The target is a TIGR03618 family F420-dependent PPOX class oxidoreductase from Actinomycetota.

Target sequence: MSWERIKAMASEPNFAVLSTLMPDGRPQSQLMWIDAEESCLVVNTEVHRRKYRNVVADPRVTVTVFDRTDPYRYVEGRGEVVEIIHGDRARAHIDELSEKYRGKPYDAEIKSTRVMLRIRLDRIVPGNTD

Starting minibinder sequence: PEDVDFMDPDDYAEYMDELAEENEEADPDTRGVEFYEYKFEFEDGDYIIVNIWIERDDENGLVYIEIHILESKGKITPFRFIIPVPKKKK

Here is the predicted structure of the unmutated complex.
Amino acid sequence: MSWERIKAMASEPNFAVLSTLMPDGRPQSQLMWIDAEESCLVVNTEVHRRKYRNVVADPRVTVTVFDRTDPYRYVEGRGEVVEIIHGDRARAHIDELSEKYRGKPYDAEIKSTRVMLRIRLDRIVPGNTD
Amino acid sequence: PEDVDFMDPDDYAEYMDELAEENEEADPDTRGVEFYEYKFEFEDGDYIIVNIWIERDDENGLVYIEIHILESKGKITPFRFIIPVPKKKK
């Protein structure tokens, strides 16, 4: 199942590319740490960043998750940010991501409110997964 | 190089943006934006966060202001204003 594949890849310490829409409709694409819940992908960012403003204005996004050790293994997901979470949960979540990728709590400077972006996918393109 | 695998990608992007600031021609995507964040806490533990972005378009004589109100229960209310800068007469 395509969802189960992208969820499994996002649950591992793989990198993802998040694409958001600028005010003029052009895409902005950036590398992100990724996570998955039961029915959505999750990224964590700060409110001062352009990608946050982009998704508040237009929630449509694309997420491509690729295998850390084999970049030809990737899955593209298209969907929308359906929930933006801040506060203690979002602060805890960046520590959880840091544990997954770096083996320790997040220790870099936080410059504005951390937010979780919950992304529901409506189309998944498996790419070159085999 | 190998430290890239251990850095939060958002932090790396901001680092690269700061390097570009040495060029006075601001990157059109990131230059000229002022950002402010204020938190107001209430006695019951609820709060609101006010985020403000101010961007000047000197060529067209416009100021763009964007404000988000983030409520502790999760609601986000965005506002956007476009304010023309009055021109002085001769």
């Amino acid at each position: 199942m395509s969802w189960e594949r992208i969820k499994a890849m996002a649950s591992e310490p793989n990198f993802a590319v998040l694409s958001t829409l600028m005010p003029d409709g052009r895409p902005q694409s950036q590398l992100m740490w990724i996570d998955a819940e039961e029915s959505c992908l999750v990224v964590n960012t700060e409110v001062h960043r352009r990608k946050y403003r982009n998704v508040v204005a237009d929630p449509r996004v694309t997420v491509t998750v690729f295998d850390r050790t084999d970049p030809y293994r990737y899955v593209e997901g298209r969907g929308e940010v359906v929930e933006i979470i801040h506060g203690d949960r979002a602060r805890a979540h960046i520590d959880e991501l840091s544990e997954k990728y770096r083996g320790k709590p997040y220790d870099a400077e936080i410059k504005s409110t951390r937010v979780m972006l919950r992304i529901r996918l409506d189309r998944i393109v498996p790419g070159n997964t085999d | 190089p190998e430290d890239v695998d251990f850095m939060d990608p958002d932090d790396y992007a901001e680092y690269m943006d700061e390097l570009a600031e040495e060029n006075e021609e601001a990157d059109p995507d990131t230059r000229g934006v002022e950002f402010y964040e204020y938190k107001f806490e209430f006695e019951d533990g609820d709060y609101i966060i006010v985020n403000i972005w101010i961007e000047r378009d000197d060529e067209n004589g416009l100021v763009y202001i964007e404000i988000h109100i983030l409520e502790s229960k999760g609601k986000i209310t965005p506002f956007r204003f476009i304010i023309p800068v009055p021109k002085k007469k001769k």

Nothing here was measured in a laboratory: the structures are computed, and each effect is judged by how a prediction model scores the interface.

## Variant 1: S72I

S72I is far inferior to the starting design by the score. The binder's S72 sits in a loop and only grazes the target's H86. With isoleucine there, the complex cannot be modelled reliably. A branched, nonpolar side chain may crowd H86 or distort the loop, but there are no new contacts to check this against. The starting design remains the baseline.

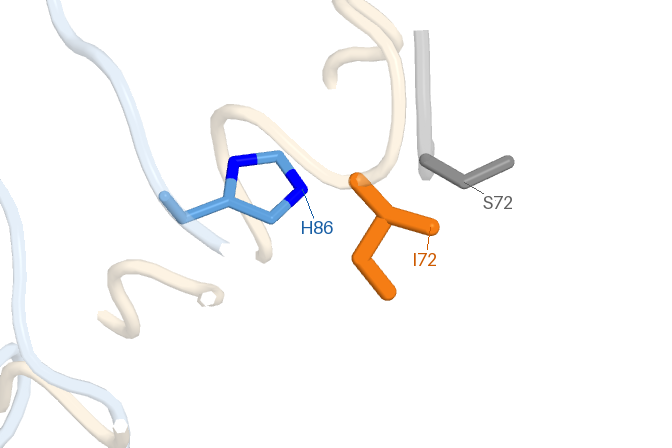
S72I near the target's H86, with the variant laid onto the earlier design's pose, the old side chain in gray, the new one in orange and the target in blue. In every panel, a dashed line is a polar contact in that particular model; only those that persist from model to model count as bonds in the text.

## Variant 2: E66I

E66I is predicted to impair binding. On the binder's third strand, E66 forms a salt bridge with R53 in a target helix. Isoleucine suits a strand but has no charge to offer the arginine, and the variant finds no dependable binding position. The missing charge pair is a likely cause. Glutamate stays.

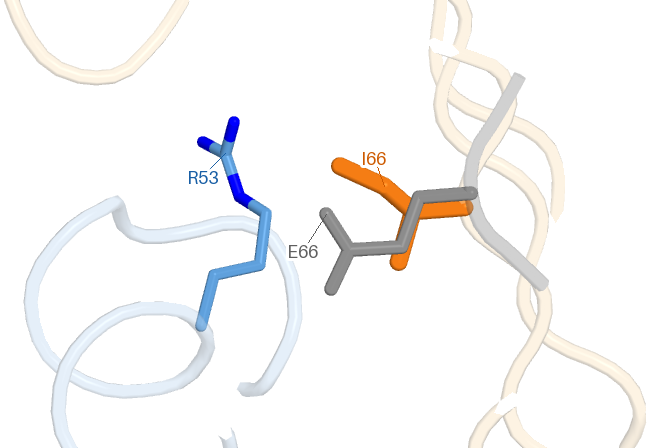
Close-up of E66I and the target's R53.

## Variant 3: E66R

By the score, E66R is greatly inferior to the baseline. Where glutamate pairs with the target's R53, arginine would bring two positive charges together, and again the placement of the binder is uncertain. The two mutations at this position suggest that removing the attraction is costly and reversing it costlier still. The baseline is unchanged.

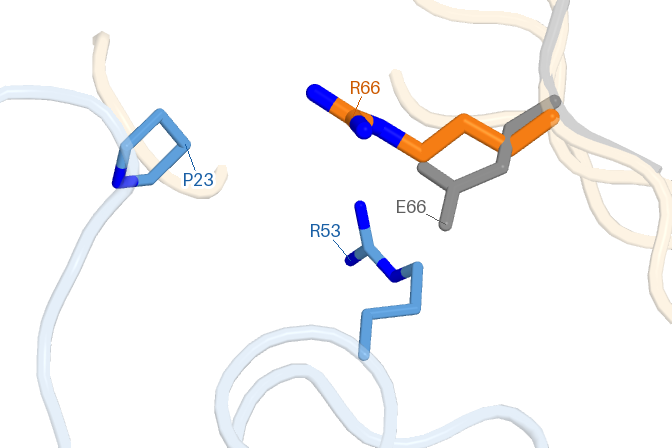
E66R shown with the target's P23 and R53.

## Variant 4: E37R

A large impairment of binding is predicted for E37R. From the binder's first strand, E37 rests against the target's loop residues S112 and T113, and hydrogen bonds to both the backbone and the side chain of T113. Arginine is longer and donates hydrogen bonds where a carboxylate accepts them, so it probably cannot reproduce this arrangement. No reliable complex emerges, and the mutation is dropped.

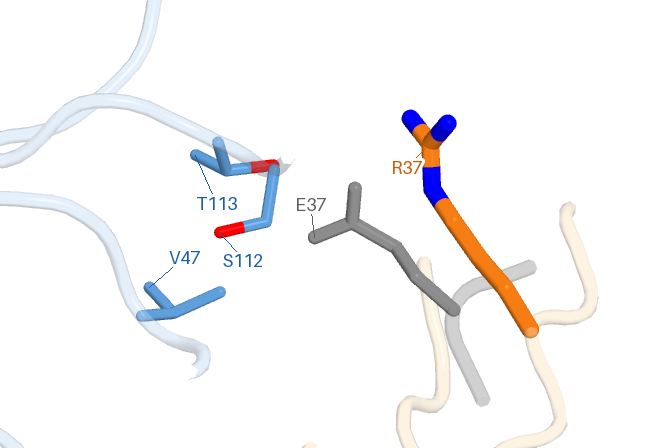
E37R beside the target's V47, S112 and T113, with the variant laid onto the earlier design's pose.

## Variant 5: N51F

N51F is predicted to improve binding greatly. N51, on the binder's second strand, lies against the target's V47. Phenylalanine keeps that contact and also reaches T113. A nonpolar ring plausibly covers the methyl groups of these two residues better than a small polar amide does.

The interface also shifts elsewhere. The binder's F6 now meets the target's R68, its D29 forms a salt bridge with R26, and its W53 hydrogen bonds to the backbone of H48. A backbone hydrogen bond from the binder's E71 to the target's H86 is lost. Part of the gain may come from this wider adjustment. The variant becomes the baseline.

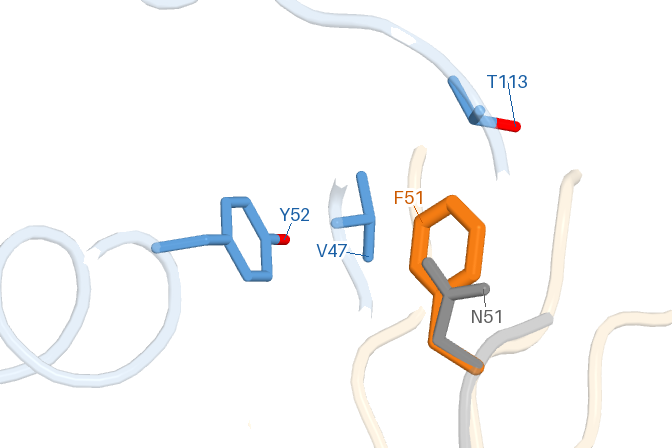
Close-up of N51F with the target's V47, Y52 and T113.

## Variant 6: D58E

With D58E, predicted binding is essentially unchanged. The mutation lengthens an acidic side chain in a binder loop by one carbon. Neither version makes lasting contact with the target, which fits the lack of effect. The baseline keeps aspartate.

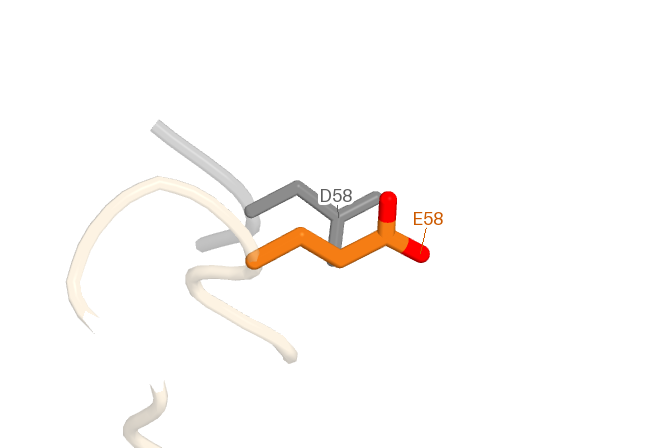
D58E, with no target residue near enough to be drawn.

## Variant 7: L70A

The L70A variant is inferior by the score. L70, on the binder's third strand, lies against the target's H86. Alanine still touches that histidine, and the backbone hydrogen bond from the binder's E71 to H86 returns. A single methyl group covers much less of a ring than leucine can, so the likely loss is in the extent of packing. Leucine is retained.

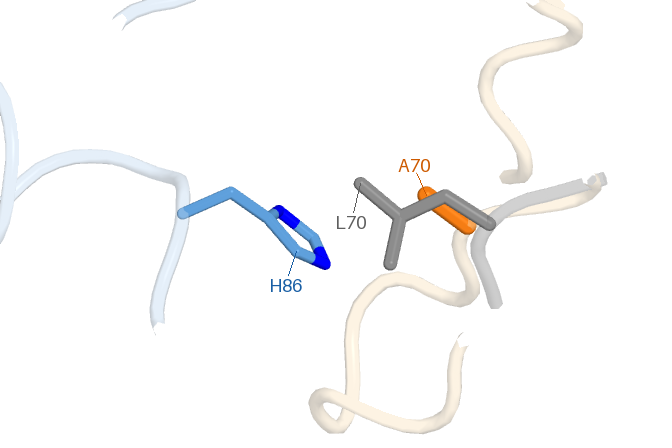
L70A next to the target's H86.

## Variant 8: E24G

E24G is superior to the baseline by the score. Position 24 lies in a binder loop, and neither glutamate nor glycine engages the target consistently, so the contacts do not explain the gain. Glycine permits backbone angles that other residues disfavor and might let the loop settle more easily, though this is conjecture. The baseline now carries N51F+E24G.

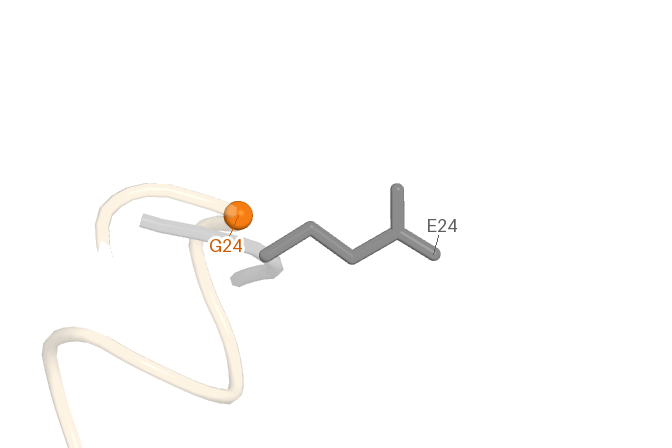
Close-up of E24G, where no target residue lies close enough to appear.

## Variant 9: Y38E

The score barely distinguishes Y38E from the baseline. Although it adjoins E37 on the binder's first strand, position 38 has no persistent target contact as tyrosine or as glutamate. Neighboring side chains in a strand point in opposite directions, which may explain this tolerance. Elsewhere, the binder's D11 stops packing against the target's Y106, at no evident cost. Y38E is not adopted.

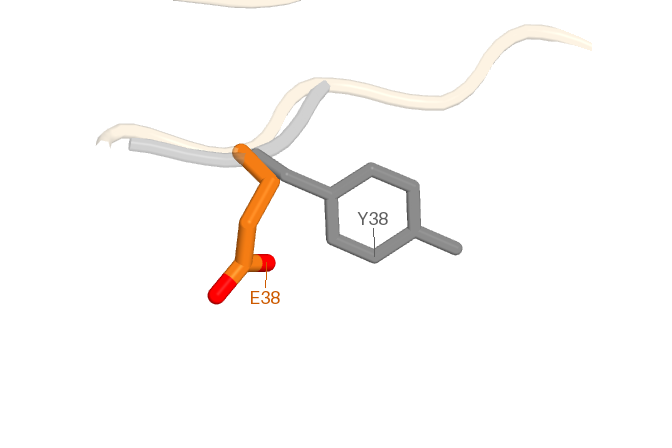
Y38E, too far from the target for any of its residues to be drawn.

## Variant 10: Y47L

Y47L is expected to impair binding. The binder's Y47, on the second strand, both leans on the target's H86 and hydrogen bonds to it. Leucine is shorter, lacks a hydroxyl and keeps neither interaction. This site appears to need more than hydrophobicity, although the variant cannot separate the value of the ring from that of the hydroxyl. Tyrosine stays.

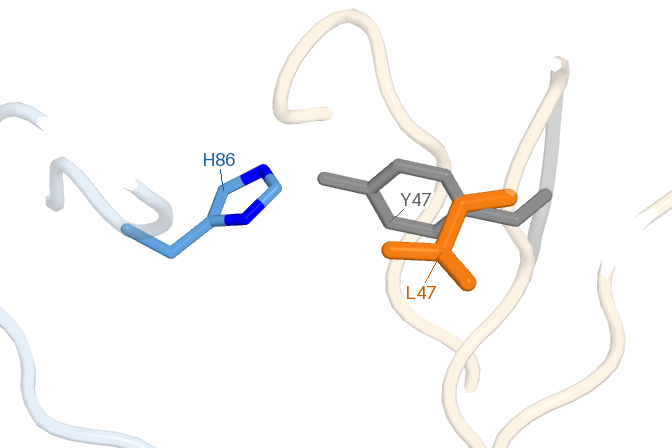
Close-up of Y47L and the target's H86.

## Variant 11: W53Y

W53Y leaves predicted binding about where it was. The tryptophan, on the binder's second strand, lies against the target's H48, Y52 and R53 and hydrogen bonds to the H48 backbone. Tyrosine instead contacts V47 and R53, and bonds to the V47 backbone. The binder's H68 gains contact with the target's R53, while its D11 loses packing against Y106.

Both side chains combine an aromatic surface with a hydrogen bond donor, so one set of interactions seems to substitute for the other. The baseline keeps tryptophan.

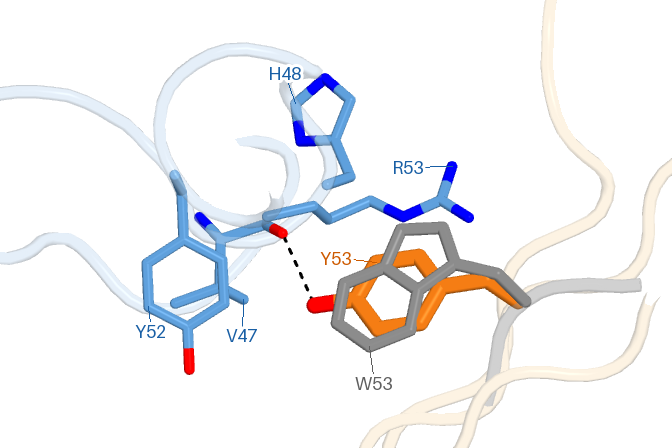
W53Y among the target's V47, H48, Y52 and R53.

## Variant 12: R80K

R80K is on a par with the baseline by the score. R80, on the binder's fourth strand, merely brushes the target's A57, and lysine keeps the charge without holding any contact. The binder's E37 gains packing against the target's T113, and its D11 loses packing against Y106. The arginine seems to contribute little at this edge of the interface, and the mutation is not carried forward.

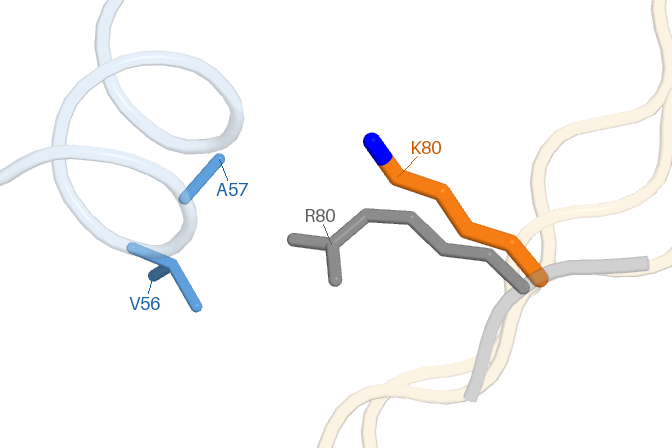
R80K shown with the target's V56 and A57.

## Variant 13: E37T

For E37T, the prediction is impaired binding. Threonine can form hydrogen bonds, but it is uncharged and probably too short here: the binder's position 37 loses its contact with the target's S112 and both bonds to T113.

Other contacts rearrange. The binder's F35 leaves the target's V47 as its W53 arrives there. Its Y47 lets go of the target's H86, which instead meets the binder's I76 and E71 backbone. Taken with E37R, this suggests that glutamate's reach and hydrogen bond acceptors together help hold the sheet in place. E37 is kept.

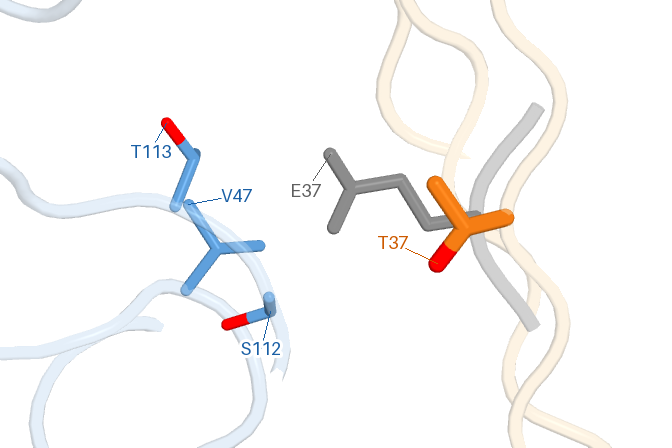
Close-up of E37T with the target's V47, S112 and T113.

## Variant 14: V33T

No appreciable change in binding is predicted for V33T. In this binder loop, threonine preserves valine's branched shape while exchanging a methyl for a hydroxyl. Both only skim the target's R53, so the added polarity apparently finds little to act on. The baseline stands.

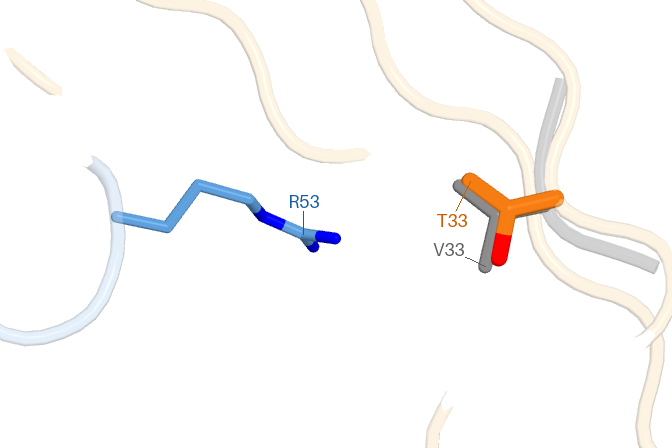
V33T near the target's R53.

## Variant 15: A13N

A13N is neither superior nor inferior by the score. On the binder's first helix, alanine hardly reaches the target's Q30, whereas the longer asparagine rests against it. No hydrogen bond forms between the two amides, and the extra contact brings no predicted advantage. Alanine remains.

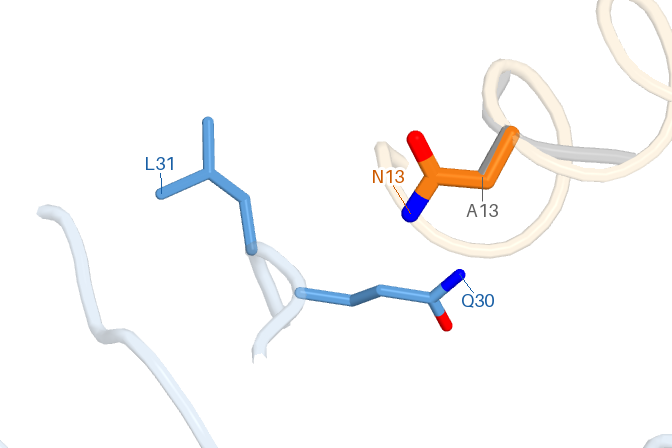
A13N alongside the target's Q30 and L31.

## Variant 16: G74A

G74A is predicted to impair binding severely. Position 74, on the binder's fourth strand, makes only glancing contact with the target's H86 before and after. Farther away, the binder's F6 and E14 gain packing against the target's Y101 and R49 respectively, and its D11 loses packing against Y106.

These changes do not account for so large an effect. Glycine may allow a backbone shape, just after the loop containing S72, that alanine would strain. The mutation is discarded.

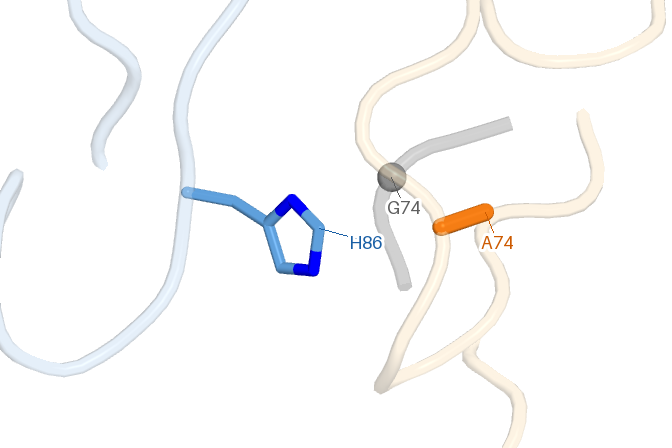
Close-up of G74A and the target's H86.

## Variant 17: I49F

The score puts I49F roughly level with the baseline. I49, on the binder's second strand, is in marginal contact with the target's H86 and T113. Phenylalanine settles against H86 but no longer touches T113. The histidine already has the binder's Y47 and L70 as partners, so another ring may add little. Isoleucine stays.

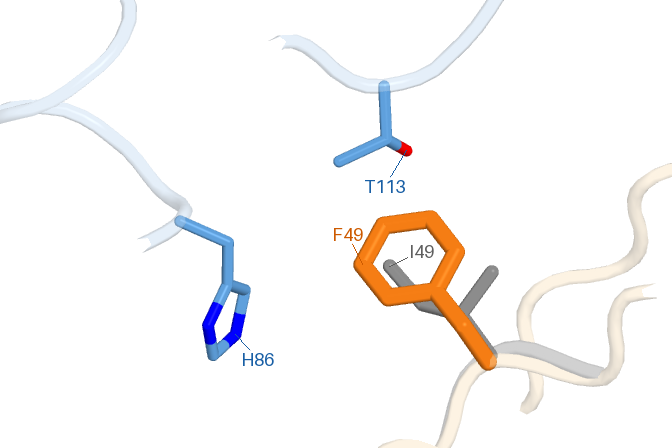
I49F with the target's H86 and T113.

## The resulting design

The best design overall is N51F+E24G. It is far superior to the start by the score, and its interface is modelled with confidence.

Final sequence: PEDVDFMDPDDYAEYMDELAEENGEADPDTRGVEFYEYKFEFEDGDYIIVFIWIERDDENGLVYIEIHILESKGKITPFRFIIPVPKKKK

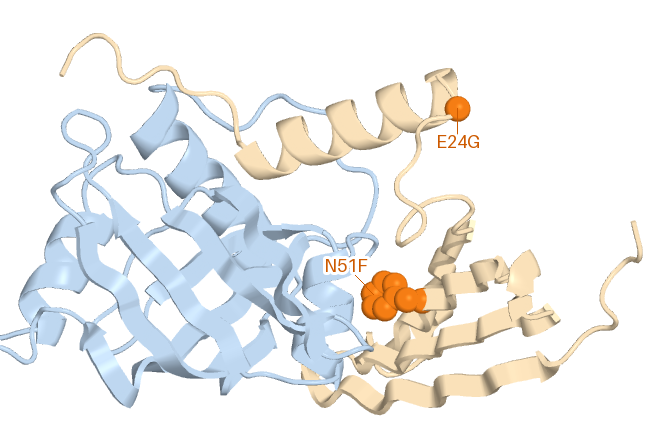
The whole final complex, with the target in pale blue, the binder in pale orange and the side chains that differ from the start as orange spheres.

## What the target wants from a binder

The predictions favor a binder sheet that combines aromatic packing with well-placed acids. Binder position 51 does best with phenylalanine, covering the target's V47 and T113, and position 53 accepts tryptophan or tyrosine. Glutamate is preferred at binder position 37, for hydrogen bonds to the target's T113, and at 66, for a salt bridge with R53. Around the target's H86, the favored binder residues are Y47 and L70, with a small serine at 72 and glycine at 74. Glycine is also favored at binder position 24, away from the interface.

The modelled interface includes a second region that these mutations leave largely untested. The binder's P9 lies against the target's F15, L31, M32 and W33, while its acidic D10, D11, E14 and E18 collectively pair with the target's R49, K51 and K111.

The predictions argue against replacing either of the binder's glutamates at 37 and 66, especially with arginine, against trimming its side chains at 47 and 70, and against adding bulk at 72 or 74. The mutations tried at binder positions 13, 33, 38, 49, 58 and 80 are tolerated but offer no predicted gain.